Biochemist: How does an antibody grip a surface where arginines and acidic residues sit beside exposed hydrophobic side chains? Burying charge is costly without a partner, while nonpolar patches need a close fit. The target is a Copia-like polyprotein/retrotransposon from Ceratobasidium sp. AG-Ba, possibly one domain of it.

Its sequence is: MSNTGGTTGGTTAPNPNSSPLTTTAVLPSSSGSIRIPPLRGSENWRIWRVRMEDLLGELELMEYVDGMKAKPSTGASSLADWQKSDRKARGIIRRCVDDTVMTNILACETSSDVWTQLKQLYKVADIVAIIELR

The starting antibody Fv is: VH: QVQLQQSGPGLVKPSGTLSLTCAVSGAFDPDDYFLSWVRQSPGRGLEWIGGIFNGGITLYSPSLKSRVTMSVDQPKNQFSLHLTSVTAADTAVYYCARRQNGEEYWGQGTLVTVSS VL: DIQLTQSPSSLSVSVGDRVTITCRASQAIGLLSAWYQQKPGKAPKLLLYAADKLASGVPSRFSGSGSGTDFTLTISSLQPEDFATYYCQHFMGGIFFGGGTKVEIK

Predicted starting complex, target first:
Amino acid sequence: MSNTGGTTGGTTAPNPNSSPLTTTAVLPSSSGSIRIPPLRGSENWRIWRVRMEDLLGELELMEYVDGMKAKPSTGASSLADWQKSDRKARGIIRRCVDDTVMTNILACETSSDVWTQLKQLYKVADIVAIIELR
Amino acid sequence: QVQLQQSGPGLVKPSGTLSLTCAVSGAFDPDDYFLSWVRQSPGRGLEWIGGIFNGGITLYSPSLKSRVTMSVDQPKNQFSLHLTSVTAADTAVYYCARRQNGEEYWGQGTLVTVSS
Amino acid sequence: DIQLTQSPSSLSVSVGDRVTITCRASQAIGLLSAWYQQKPGKAPKLLLYAADKLASGVPSRFSGSGSGTDFTLTISSLQPEDFATYYCQHFMGGIFFGGGTKVEIK
């Protein structure tokens, strides 16, 4: 029941949605922080992907995640900065997945490998997903 | 150059505890390493025992998880394996390994024999 | 648990041969596969990770392919130092090895 004692006046109202929301991730954004529900699997892949792409794009990290900014050669002067940004992108994604999903990406070393792995495991064709949802 | 040096007793009594330590040259990076224990019986294949990720996140082989614990001592750059209630089936060469960025380094291996 | 079935269990070949070893997972593992080489008395050596990425210092005659459940290791022209046992591995929810393929001189 969604009915709570929050209507009893004078008490700090409990958030009626707080039980499911204990699973949201707090992530950095350009203006502070943002809350995104973690990826659980195929069931929330589509909305999770859009939110994550928007955030990573805002932070100018999406080019690492989609592989458009390739890892520099070993010994290149730009390698350390690339690695710092890639780790930040990977860290943001990792903080926004549940524990089962985390175990499926632990061995991925770059953010683009994480992203490829998540797509291969959890992306469902739009037609298949619609049929299964009814 | 990264080196992994194993230490621990090579003989353990049945029903006892197997304890091994792996010392790693260089610091652990809690965000960017994967540490494992793997064993191999003589003339047999490889069996993963478990691994430590992000300085404390552990995964154990399902067949061993009731008997195995692992830990990291970051100040000493060491990680350890404890396997309880051992039997002759646990006799094997035990390896520690560290993997990062397509590079993987293995300890020298320790033959542990379970015998009375 | 995701099982790995590696085939063949052994292979009798000559120097210069093209060698292909296959590994089948009981469920899709994405790109989280690896291949190892092991010689007697030595620790395993990582050859390939993330399906097709060569580990540092591994010769280009080694290559990997596959996705989903079926993965291959290919040696384009076998060299004398390549006689060894090869293992596949996956990193899905834990780490599991295939049973191995012993590559022997014919």

Structural biologist: The structures and binding effects here are model predictions, and experiments might disagree. Numbering is sequential along each chain. Antibody residues carry VH or VL, and all others belong to the target.

At the start, VH D29 pairs with R87, and VH D32 with R87 and R90. VH F53 and VH L59 rest against L106, while the third VH loop hydrogen-bonds to E109. The VL loops reach N104, A107 and the helix around Q117.

Biochemist: What does VH F53L do?

Structural biologist: It is predicted to diminish binding. The phenylalanine, in CDR-H2, lies against L106, whereas the leucine variant has no reliable placement on the target. The broad ring may offer a surface that leucine cannot match. The starting design remains the parent sequence.

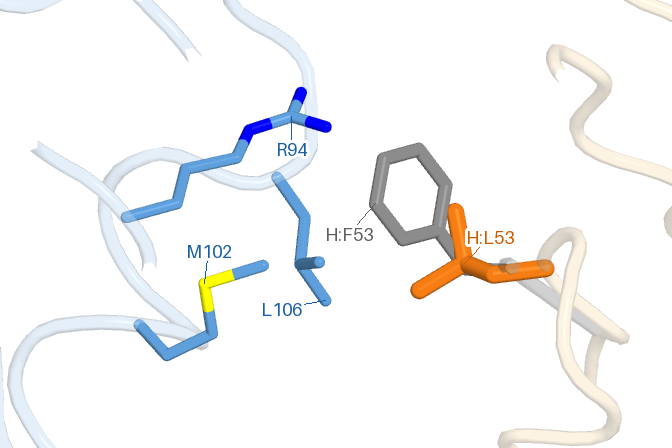
VH F53L, overlaid on the parent pose near target R94, M102 and L106, with the old side chain gray, the new one orange and target residues blue. Here and below, any dashes link polar atoms that lie close in one sampled model; the text goes by what most predictions agree on, which may be fewer bonds.

Biochemist: And VL F91S, in CDR-L3?

Structural biologist: Predicted affinity is higher. Phenylalanine packs against A107, which serine only grazes. However, VH F53 now reaches A107, and VL G93 gains a hydrogen bond with T103, backbone to backbone. Removing the ring plausibly lets neighbouring groups settle closer. This mutation joins the parent sequence.

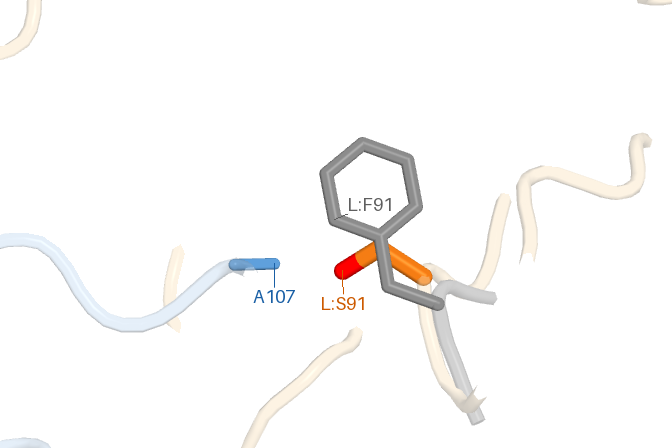
VL F91S beside target A107.

Biochemist: What about VH L59F, in CDR-H2?

Structural biologist: Predicted binding is about the same. Leucine touches L106, while phenylalanine also covers D99, M102 and T103. The antibody shifts, gaining other packing but losing the hydrogen bonds from VH D31 to R90 and VH N54 to R94. Gains and losses may cancel, and leucine stays.

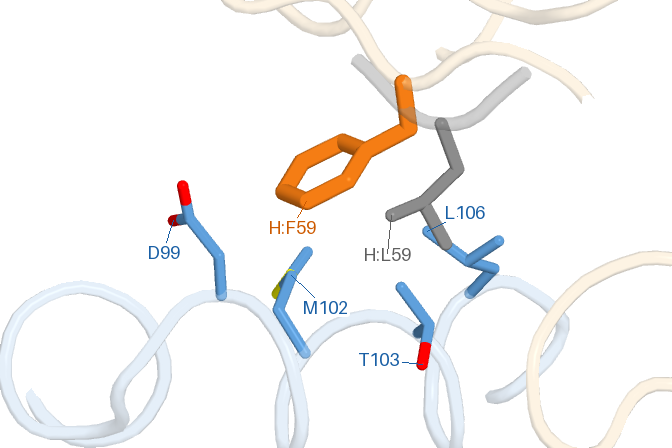
VH L59F near target D99, M102, T103 and L106, with the parent overlaid on the new pose.

Biochemist: How does VL M92S fare?

Structural biologist: It is expected to hurt badly. This CDR-L3 methionine lies against N104, and with serine no convincing complex emerges. A short polar side chain probably cannot replace methionine's reach and packing surface, so the mutation is dropped.

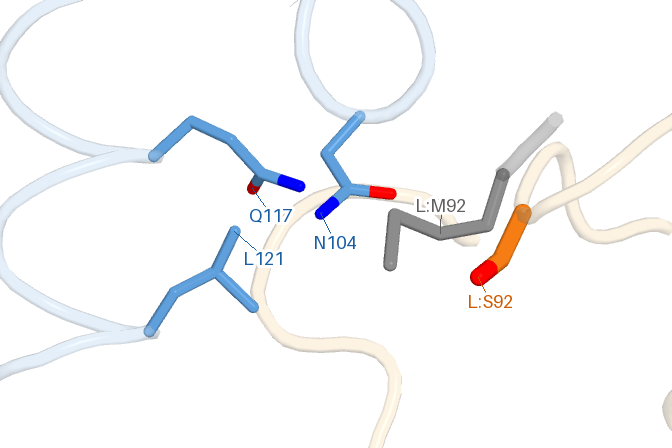
VL M92S, overlaid on the parent pose near target N104, Q117 and L121.

Biochemist: And VL L32V, in CDR-L1?

Structural biologist: That is predicted to be harmless, without being helpful. Leucine contacts A107 and Q117, and the shorter valine keeps only Q117. Some other contacts disappear, but VH L59 gains T103 and VL G93 gains a backbone hydrogen bond to N104, perhaps compensating. The parent sequence keeps leucine.

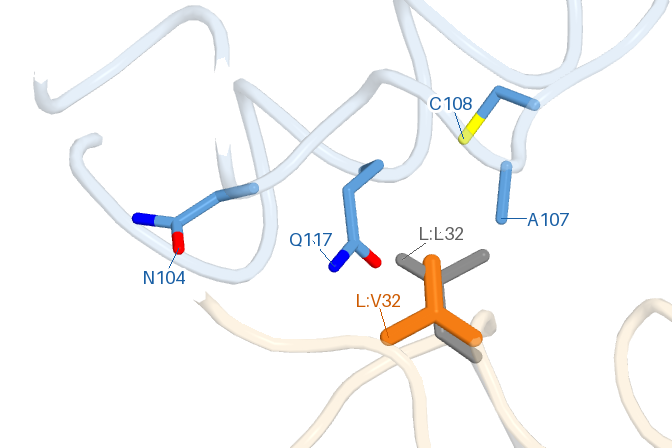
VL L32V among target N104, A107, C108 and Q117.

Biochemist: What happens with VL M92Y?

Structural biologist: The variant is a far poorer predicted binder. Where methionine rests on N104, tyrosine leaves the binding arrangement uncertain. Since both a small residue and a large aromatic fare badly, I infer that this spot suits a slender, flexible, nonpolar chain. Methionine stays.

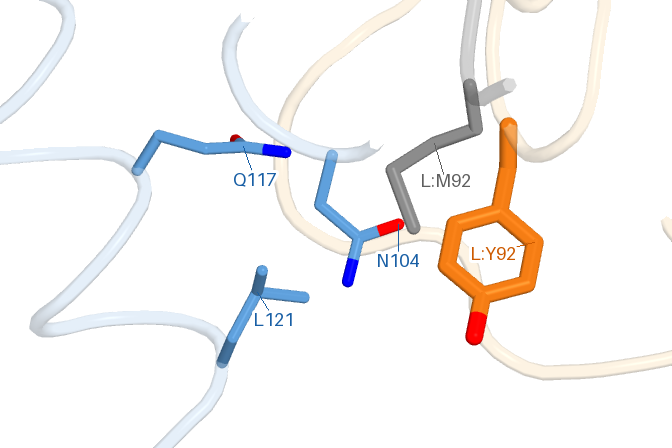
VL M92Y, overlaid on the parent pose near target N104, Q117 and L121.

Biochemist: What about VL L31H, in CDR-L1?

Structural biologist: Predicted affinity is essentially unchanged. Leucine packs against T116 and Q117, with backbone hydrogen bonds to Q117 and Q120, while histidine makes no lasting contact. The antibody repositions, bringing VH F53 and VH L59 onto M102, which may offset the losses. The mutation is not kept.

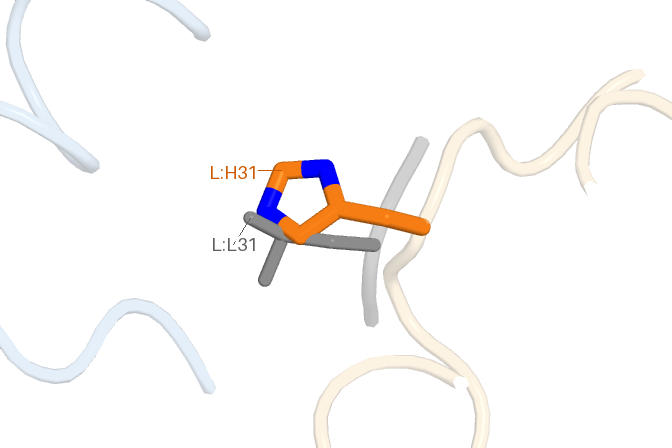
VL L31H, with the parent overlaid on the new pose and no target residue near enough to draw.

Biochemist: And VL I29L, in the same loop?

Structural biologist: It is predicted to be harmful. The isoleucine makes a backbone hydrogen bond to Q117, but leucine hardly reaches that residue. The pose moves, and VH contacts with R90, L106 and A107 are lost. Isoleucine may help shape the loop for that bond, and it is retained.

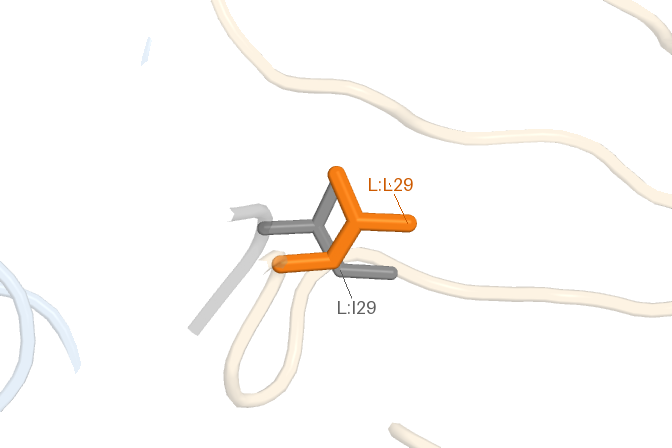
VL I29L, with no target residue close enough to show.

Biochemist: What does VL S91I do?

Structural biologist: Predicted affinity is much lower. Serine only brushes A107, yet with isoleucine the antibody has no dependable docking position. Size alone is an incomplete explanation, because the original phenylalanine still docks. Branching next to the backbone may be especially awkward in this space. Serine stays.

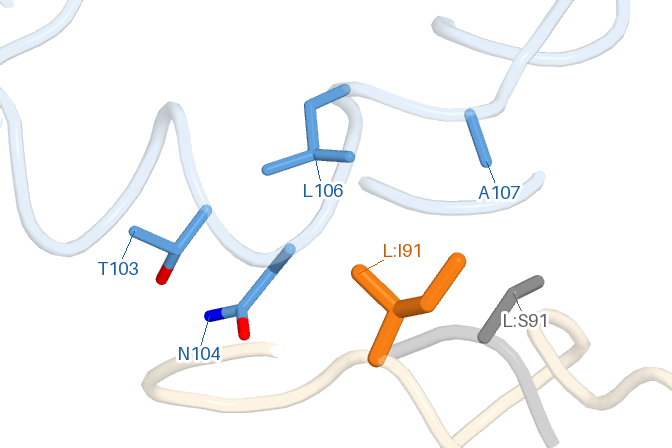
VL S91I near target T103, N104, L106 and A107.

Biochemist: How about VL L31I?

Structural biologist: It is predicted to boost binding greatly. Isoleucine keeps the packing on T116 and Q117 and adds D113, retaining the backbone hydrogen bond to Q117 but not Q120. Elsewhere, VH R99 gains a salt bridge to E109, while VH D29 loses R87 and VH D31 loses R90. Here the branch near the backbone may fit the helix surface more snugly. The mutation enters the parent sequence.

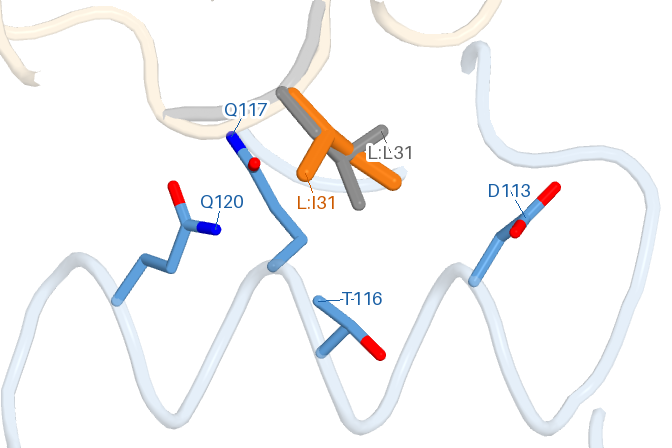
VL L31I beside target D113, T116, Q117 and Q120.

Biochemist: And VH G56E, in CDR-H2?

Structural biologist: This one is expected to help. Neither glycine nor glutamate holds a steady target contact, so direct interactions don't explain it. Elsewhere, VH D31 packs against R87, and both VH D31 and VH D32 gain salt bridges to R90, although some contacts go, including the VH D32 bridge to R87. Added negative charge near the arginines, or a less flexible loop, might contribute. It is carried forward.

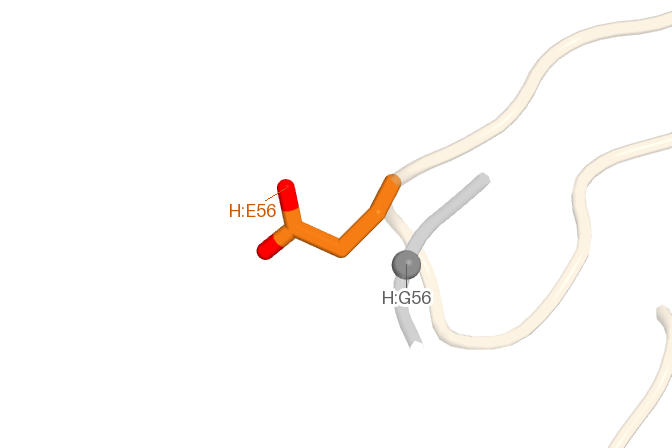
VH G56E, with no target residue within drawing range.

Biochemist: What does VH N101D do in CDR-H3?

Structural biologist: It gives a poorer predicted binder. Asparagine's backbone hydrogen bond to E109 gives way to a salt bridge with K71 and a hydrogen bond to Q83. VH D32 regains R87, but VH D31 loses its bridge to R90. Negative charge near E109 may cost more than the new partners repay, so asparagine stays.

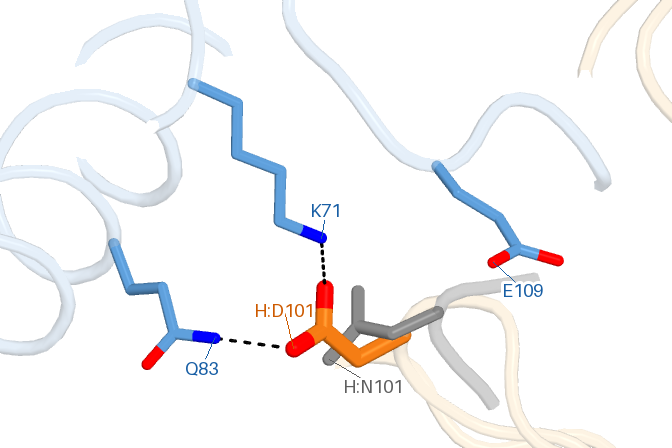
VH N101D among target K71, Q83 and E109.

Biochemist: And VL L32F?

Structural biologist: It is predicted to diminish binding sharply. Leucine nestles against A107, C108 and Q117, whereas the phenylalanine variant cannot be placed with confidence. Since the smaller valine is tolerated in an earlier parent sequence, crowding seems likely. Leucine remains.

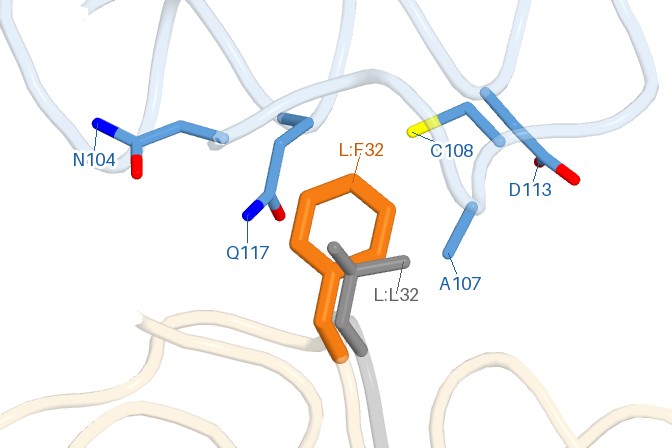
VL L32F, overlaid on the parent pose near target N104, A107, C108, D113 and Q117.

Biochemist: What about VH P30D, in CDR-H1?

Structural biologist: It is predicted to be neutral. Proline only skims R87, while aspartate forms a salt bridge and a backbone hydrogen bond with it. Stripping water from the charges, or losing proline's rigidity, may cancel the benefit. Proline is kept.

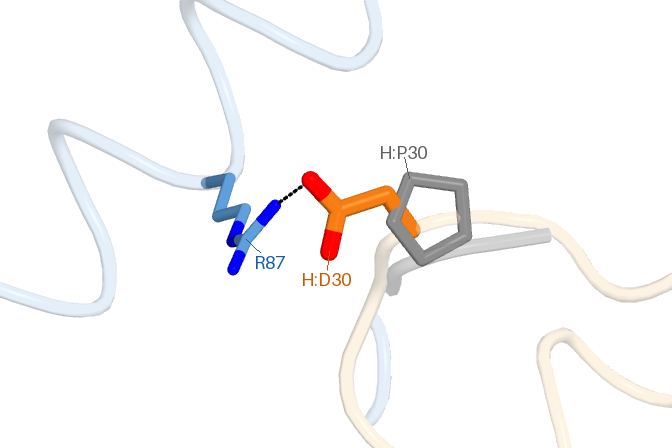
VH P30D beside target R87.

Biochemist: Which design comes out best overall?

Structural biologist: The one carrying VH G56E and VL L31I/F91S. It is a far better predicted binder than the start, with a confidently modelled interface.

Its sequence is: VH: QVQLQQSGPGLVKPSGTLSLTCAVSGAFDPDDYFLSWVRQSPGRGLEWIGGIFNGEITLYSPSLKSRVTMSVDQPKNQFSLHLTSVTAADTAVYYCARRQNGEEYWGQGTLVTVSS VL: DIQLTQSPSSLSVSVGDRVTITCRASQAIGILSAWYQQKPGKAPKLLLYAADKLASGVPSRFSGSGSGTDFTLTISSLQPEDFATYYCQHSMGGIFFGGGTKVEIK

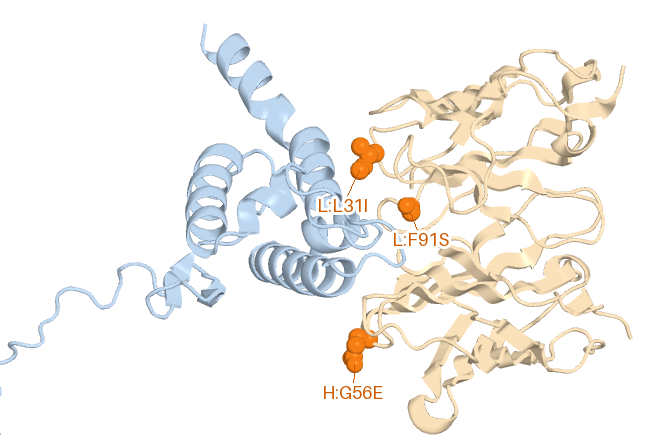
The whole final complex, with the target pale blue, the antibody pale orange, and the VH G56E and VL L31I/F91S side chains as orange spheres.

Biochemist: So what does this target want from a binder?

Structural biologist: The predictions favor closely fitted nonpolar side chains: VL I31 against D113, T116 and Q117, VL L32 against A107 and C108, VL M92 against N104 and L121, and VH F53 and VH I57 on L106. They also favor a small residue at VL 91, and backbone hydrogen bonds from VL G93 to T103, VL I29 to Q117, and VH N101 and VH G102 to E109.

Complementary charges surround that packing. VH D31 and VH D32 face the R87, R90 and R94 cluster, VH R99 pairs with E109, and VL K53 with D113, though no variant tests those positions directly. Glutamate at VH 56 appears to help indirectly.

The predictions disfavor isoleucine or phenylalanine at VL 91, phenylalanine at VL 32, serine or tyrosine at VL 92, leucine at VH 53 or VL 29, and aspartate at VH 101. On this surface, side-chain shape seems to matter more than simply adding contacts.